# A minibinder against a nuclear transport factor 2 family protein

The target is a nuclear transport factor 2 family protein from Burkholderiaceae.

Target sequence: MEDHLLILHLLQDYLDALHKGDATSLSEVFDADAAVIGMVRGEAVHKPVATYLDGVANRKSPQALGEPYRMQILSVQVVGHIASANVHVPLLGNNYYNFLSLRKRDGRWWIVNKLYAHVDT

Starting binder sequence: MYKFEIEEVDKNIIEVRVYQPSGKILKVTFVRTRPLKGGDPNIENYFVLIEPDENTSTILFLEGPLTLESAKEFLREQFGDVDESQFKIVKKQ

Folding the sequences together gives this model.
């Protein structure tokens, strides 16, 4: 299967898990050593993925709150065994964009960094 | 100078071979799609798959109708101000 197709599948799983608040499924797409780095309304965020996943598990999900699914994959670029993806993630009252860095390891793709920001509309 | 061979494979797919000044051929494929799960169902969508070689690819998801003219517009934006004579429409028969 072509790498861009593998990554599109992974990104769909990522976005579905975010909407559902499914931290277990979400943990399966992140490298264990991944970082989550962002800027939310002027406040910097820098946390290991394990801490980020705990936050997901301990909040009400967009799905539980009845939010419509409005997440979209914008782009994917693959070069050999590394990739980047841009996704639009409006959820929980924020207009987030994610810049995801990915690496292929033992035939499987993993998110190794999530860089994100809320963008005022 | 860039040259573009454009094939309208069917109503949903436009394939382009981009002959680069280097002598390399880059593959660009435009595919009309249904609206994505999170998108507006009343807006037309397509993606562009750019494949410069077997290990490198880019997919861009775009809103709007896929037409021969929108594909040419994308190619002009991507590869600079391309003269109309640099496009060649090809057919299999």

All structures and changes in binding described here are computed predictions, not measurements.

## The paired strands and their surroundings

The first step applies L49A/E51K/F61A to the starting design, the initial template. Binder Leu49 rests against target His4, and binder Glu51 lies near the like charge of target Glu2. Binder Phe61, on strand 5, touches target Leu8, Ile73 and Leu74 and pairs with the Leu74 backbone. The predicted effect is that binding gets much weaker, and the template is kept.

The variant cannot be placed reliably on the target. Removing hydrophobic side chains plausibly costs more than relieving charge repulsion could repay, though the effects cannot be separated.

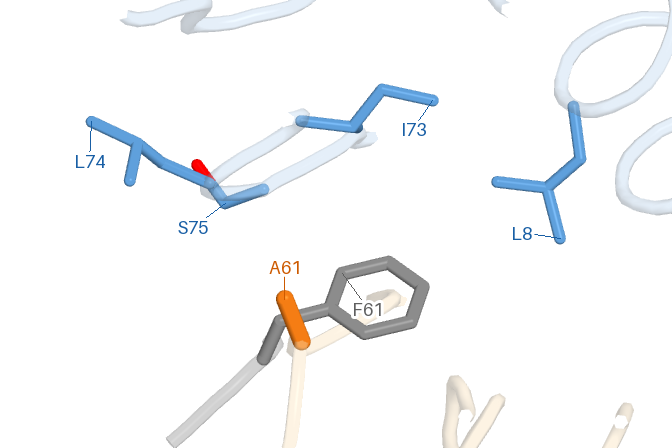
F61A beside target Leu8, Ile73, Leu74 and Ser75, with the old side chain in gray, the new one in orange and target residues in blue. In every panel, a dashed line is a polar contact in that particular model; the discussion ignores those that don't recur across predictions.

Next comes L49R/T56H/S57L. Binder Leu49 touches target His4, and binder Thr56 grazes target Val78 and Val79. Binder Ser57 hydrogen-bonds to His4 and pairs with the Val78 backbone. In terms of predicted binding, the combination is a step backward from the template.

Arg49 now hydrogen-bonds to target His4, and His56 leans on target Val79. Leu57 keeps its backbone pairing but trades its bond to His4 for packing, while binder Asn55 loses its backbone hydrogen bond with target Gly80. Added bulk may pry open this end of the paired strands.

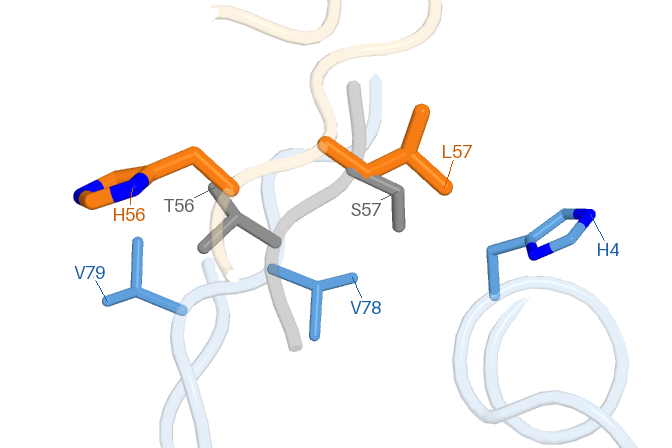
S57L and T56H with target His4, Val78 and Val79.

G38R alters a binder loop, where Gly38 brushes the target from Tyr69 to Gln72. In the prediction, the variant looks like a far worse binder than the template. Arg38 does settle against target Tyr69, so contacts alone do not explain the loss. The loop may need glycine's small size or backbone freedom.

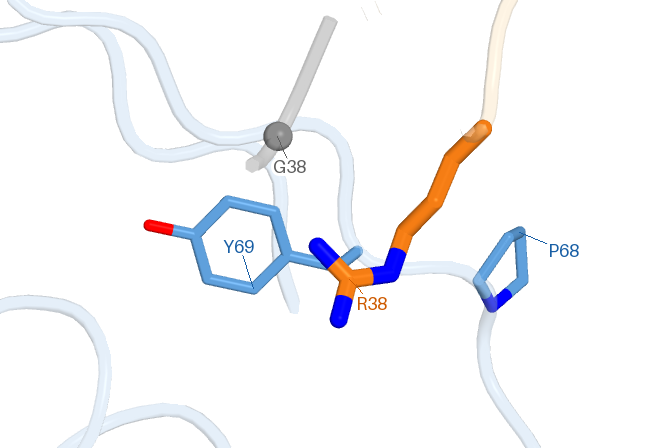
G38R near target Pro68 and Tyr69, with the old binder laid onto the new pose.

The binder is next altered by L36F/L49R/N55V. Its Leu36 has no lasting target contact, its Leu49 touches target His4, and its Asn55 shares a backbone hydrogen bond with target Gly80. The substitutions loosen its modelled grip.

Phe36 meets target Gln72, Val55 preserves the backbone bond, and Arg49 only skims target Met1 and His4. Binder Ser57 gains packing against His4, and binder Thr58 packs and hydrogen-bonds with target Gln77. These gains leave the decline unexplained. L49R has now appeared in two unfavorable combinations, which makes it a suspect, but it is not tested alone.

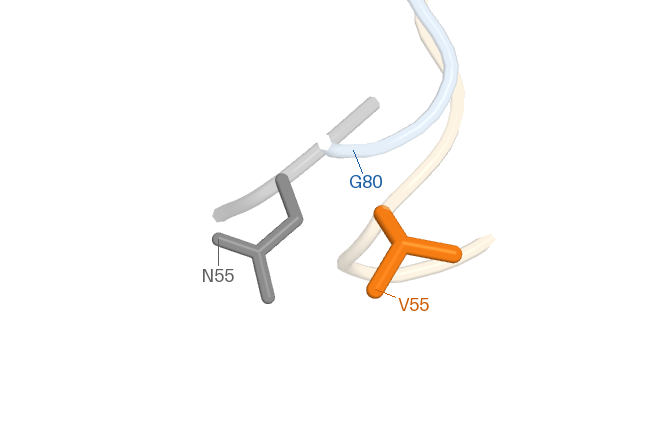
N55V beside target Gly80.

In E7V/R34P/I59L, only one substitution falls at the interface. Binder Glu7, on strand 1, and Arg34, in a loop, make no persistent contact. Binder Ile59 touches His4 and Leu8 of the target helix and pairs with the backbone of target Val76. The combination is annotated as affinity-enhancing in the prediction, and it becomes the template.

Leu59 retains Leu8 and the backbone pairing but leaves His4, and binder Ser57 also loses its hydrogen bond to that histidine. Val7 and Pro34 remain without steady contacts. Leucine may fit better against the helix, or proline may stiffen its loop, but the contacts do not account for the gain and no single substitution can be credited.

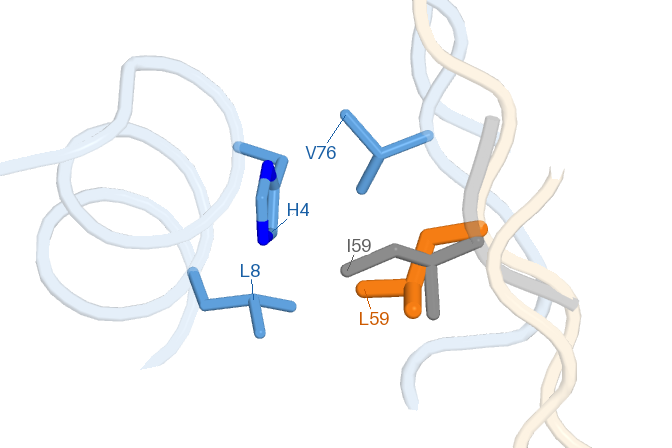
I59L with target His4, Leu8 and Val76.

## Side chains facing the target helix

K37R/L49F/S57T is made on this new template. Binder Lys37 forms a salt bridge with target Asp16 and lies against target Tyr69. Binder Leu49 touches target His4, and binder Ser57 pairs with target Val78. The expected effect is that binding gets much weaker.

No dependable bound arrangement emerges. Each substitution keeps the general chemistry but adds bulk, which suggests that at least one of these sites is sensitive to shape.

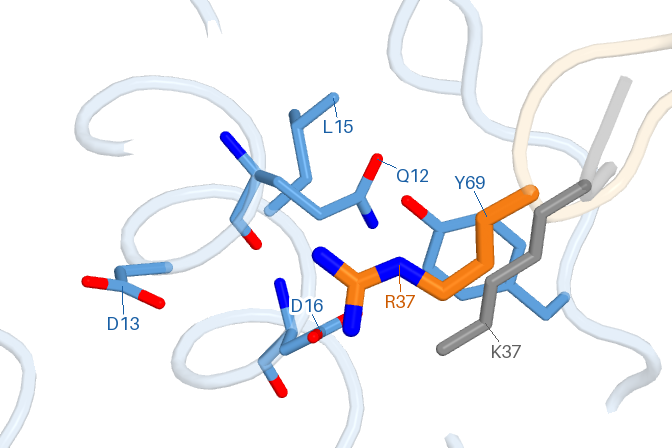
K37R among target Gln12, Asp13, Leu15, Asp16 and Tyr69, with the variant laid onto the earlier design's pose.

S57H changes only the binder serine whose backbone pairs with target Val78. For computed binding, it is a long step backward from the template. His57 maintains the pairing, and binder Leu60 gains contact with target Ser75, so no lost interaction explains the result. An imidazole ring may be too large for the space beside target His4.

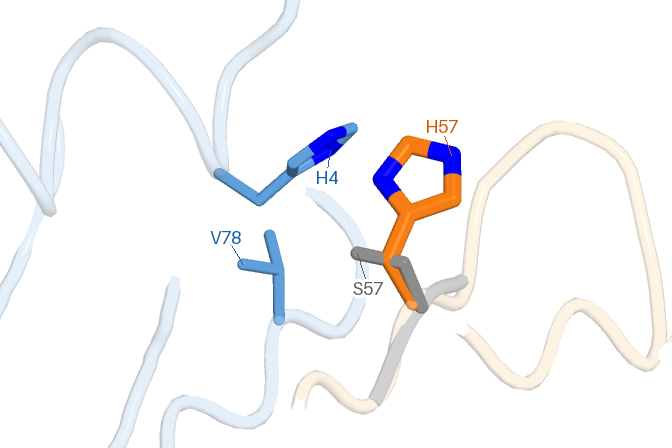
S57H with target His4 and Val78.

G38R/L49I/L60F involves binder Gly38, lightly touching target Tyr69 to Gln72, binder Leu49, against target His4, and binder Leu60, just reaching target Leu74 and Ser75. As modelled, the variant looks like a much poorer binder than the template.

Its position on the target is too uncertain to assign contacts. G38R was damaging alone and could be sufficient here, leaving the other two substitutions unresolved.

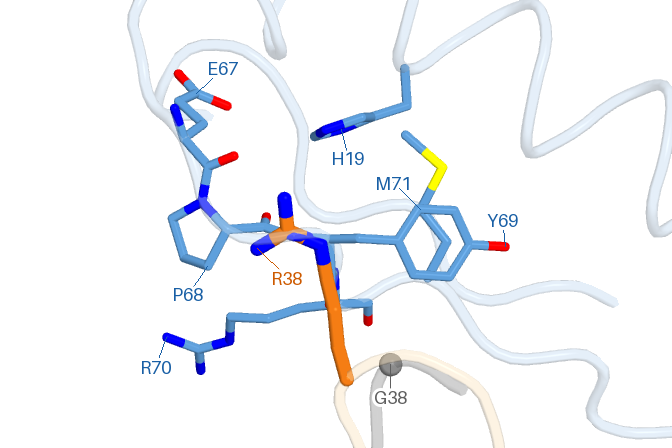
G38R near target His19 and Glu67 through Met71, with the variant laid onto the earlier design's pose.

The binder is then altered by S57D, again at the serine paired with target Val78. Its predicted grip is thereby greatly loosened. Asp57 keeps the pairing and restores a hydrogen bond to target His4, but brings negative charge close to target Glu2. Repulsion probably contributes. Since histidine also fares badly, as do combinations containing leucine or threonine, the broader inference is that this position needs a very small residue.

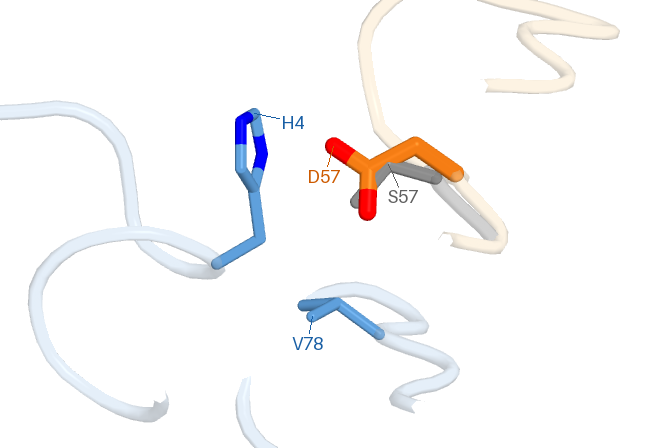
S57D with target His4 and Val78.

T56I/T58V/L59W runs along binder strand 5. Thr56 has glancing contact with target Val78 and Val79, as Thr58 does with target Val76 and Gln77. Leu59 touches target Leu8 and pairs with Val76. The computed annotation is strongly affinity-reducing.

The complex has no well-defined geometry. Valine and isoleucine generally suit strands, so a tryptophan crowding the target helix is the likeliest cause, although this step does not isolate it.

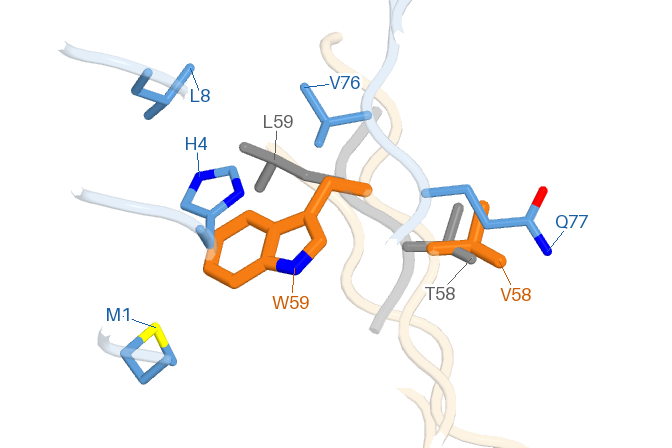
L59W and T58V with target Met1, His4, Leu8, Val76 and Gln77.

## The binder loops and the strand's flank

K37L replaces the binder lysine that bridges to target Asp16 and rests on target Tyr69. The predicted effect is that binding gets far weaker. Leu37 still touches Tyr69 but cannot form the salt bridge, suggesting that the charge supplies much of lysine's value.

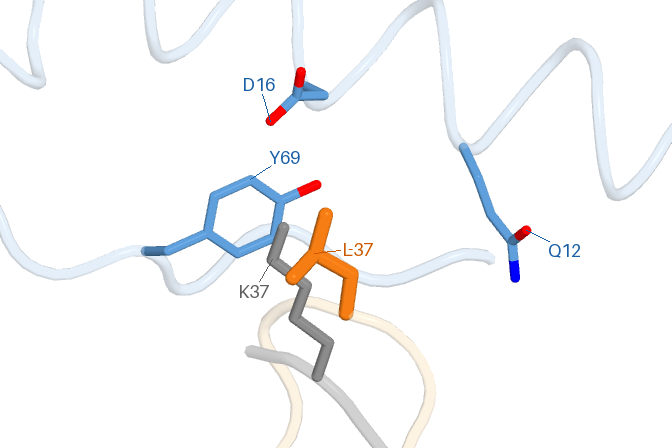
K37L with target Gln12, Asp16 and Tyr69.

N55Q lengthens the binder loop residue whose backbone bonds to target Gly80. In terms of expected binding, it is neither a gain nor a loss, and the template retains asparagine. Gln55 makes the same bond. An interaction between backbones is presumably indifferent to this small extension of the side chain.

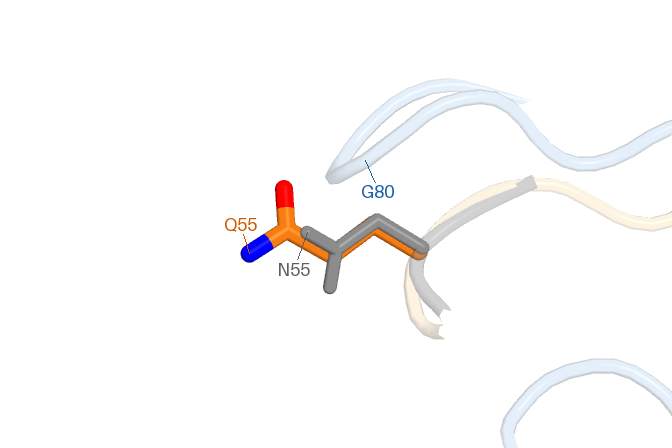
N55Q beside target Gly80.

K37M returns to the binder's partner for target Asp16 and Tyr69. The modelled variant looks like a worse binder than the template. Met37 loses the salt bridge but nestles among target Gln12, Leu15, Tyr69 and Ile73. This broader packing by a flexible chain may explain why the penalty is smaller than with leucine, yet it apparently cannot replace the charge pair.

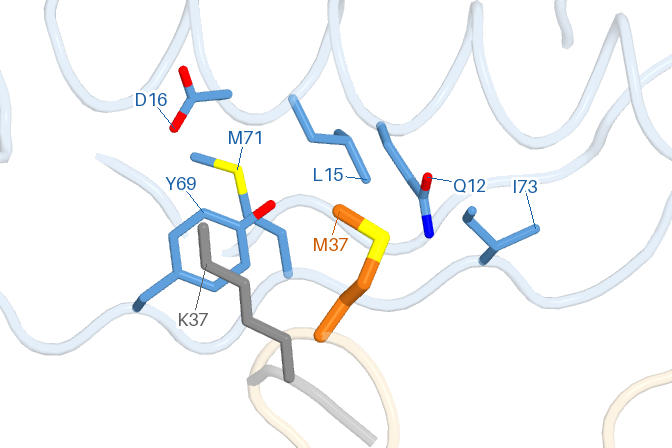
K37M among target Gln12, Leu15, Asp16, Tyr69, Met71 and Ile73.

With G38V, the binder is altered at the glycine that skirts target Tyr69 to Gln72. Its computed grip is sharply loosened. Val38 makes only faint contact, now with target Ile73. Both a long charged side chain and a compact hydrophobic one are thus disfavored, supporting the idea that the loop needs glycine to sit against this surface.

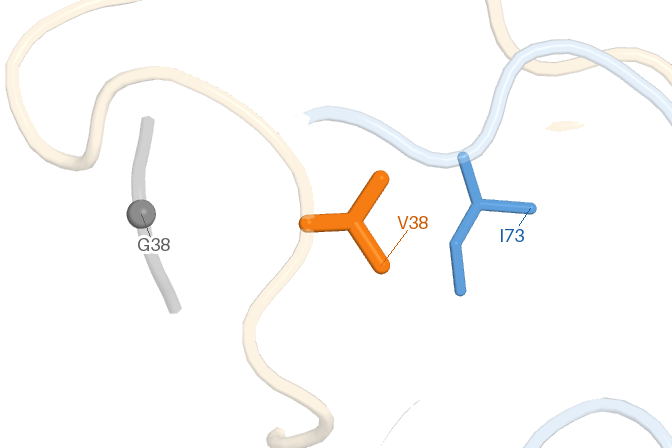
G38V near target Ile73, with the old binder laid onto the new pose.

L36Q puts an amide in the same binder loop, where Leu36 has no stable target partner. The predicted annotation is affinity-enhancing, and the variant becomes the template.

Gln36 lies against target Gln72 and Ile73 and hydrogen-bonds to the Ile73 backbone. It likely helps by satisfying an exposed polar group on the target strand. Phenylalanine, tried here in an unfavorable combination, also reaches Gln72 but has no side-chain group for such a bond.

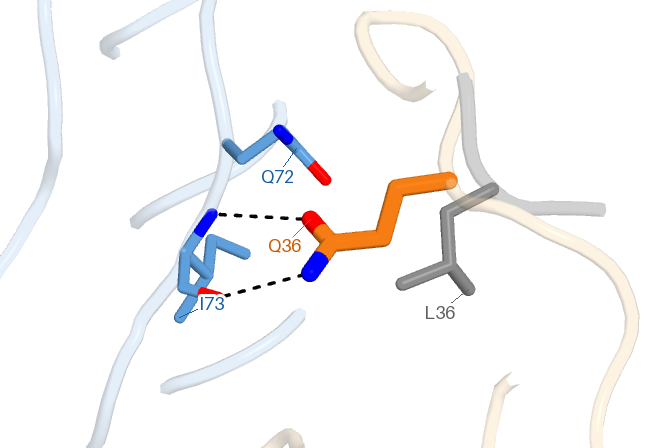
L36Q with target Gln72 and Ile73.

T58H changes the binder threonine that lightly meets target Val76 and Gln77. The expected effect is that binding gets neither stronger nor weaker, and the template stands. His58 packs against Gln77, but contact with this polar residue may be too exposed to add much.

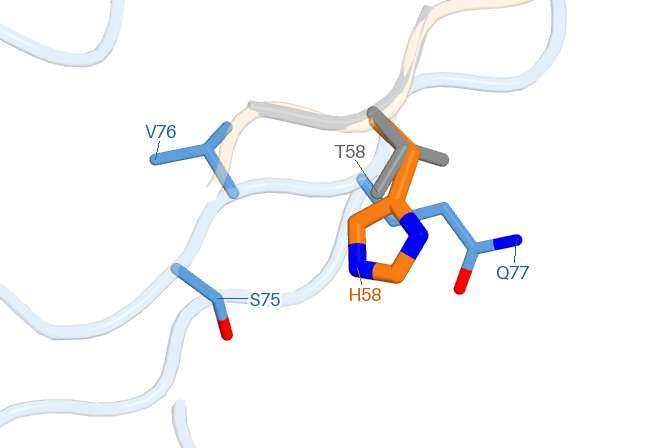
T58H with target Ser75, Val76 and Gln77.

## The interface as a whole

The best design carries E7V/R34P/L36Q/I59L. Its interface is modelled with confidence, and it is predicted to bind far better than the starting design.

Final binder sequence: MYKFEIVEVDKNIIEVRVYQPSGKILKVTFVRTPPQKGGDPNIENYFVLIEPDENTSTLLFLEGPLTLESAKEFLREQFGDVDESQFKIVKKQ

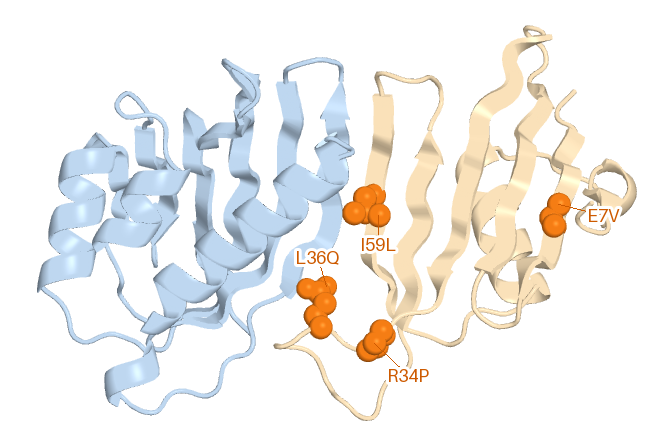
The whole final complex, with the target in pale blue, the binder in pale orange and the side chains changed by E7V/R34P/L36Q/I59L as orange spheres.

The predictions favor a binder that pairs with the target's strand edge, joining the backbones of binder residues 55, 57, 59 and 61 to target Gly80, Val78, Val76 and Leu74. Alongside, they favor a small serine at 57 and hydrophobic cover for the target helix, with binder Leu49 on target His4 and binder Leu59 and Phe61 on target Leu8. The evidence for those hydrophobic residues comes only from combined substitutions.

In the binder loop, the predictions favor an amide at 36 to reach the target Ile73 backbone, lysine at 37 to pair with target Asp16, and glycine at 38. Glutamine at 55 and histidine at 58 are tolerated without benefit. The changes to avoid are bulk or negative charge at 57, an uncharged residue at 37, a side chain at 38 and, less certainly, tryptophan at 59 or alanine at 49 and 61.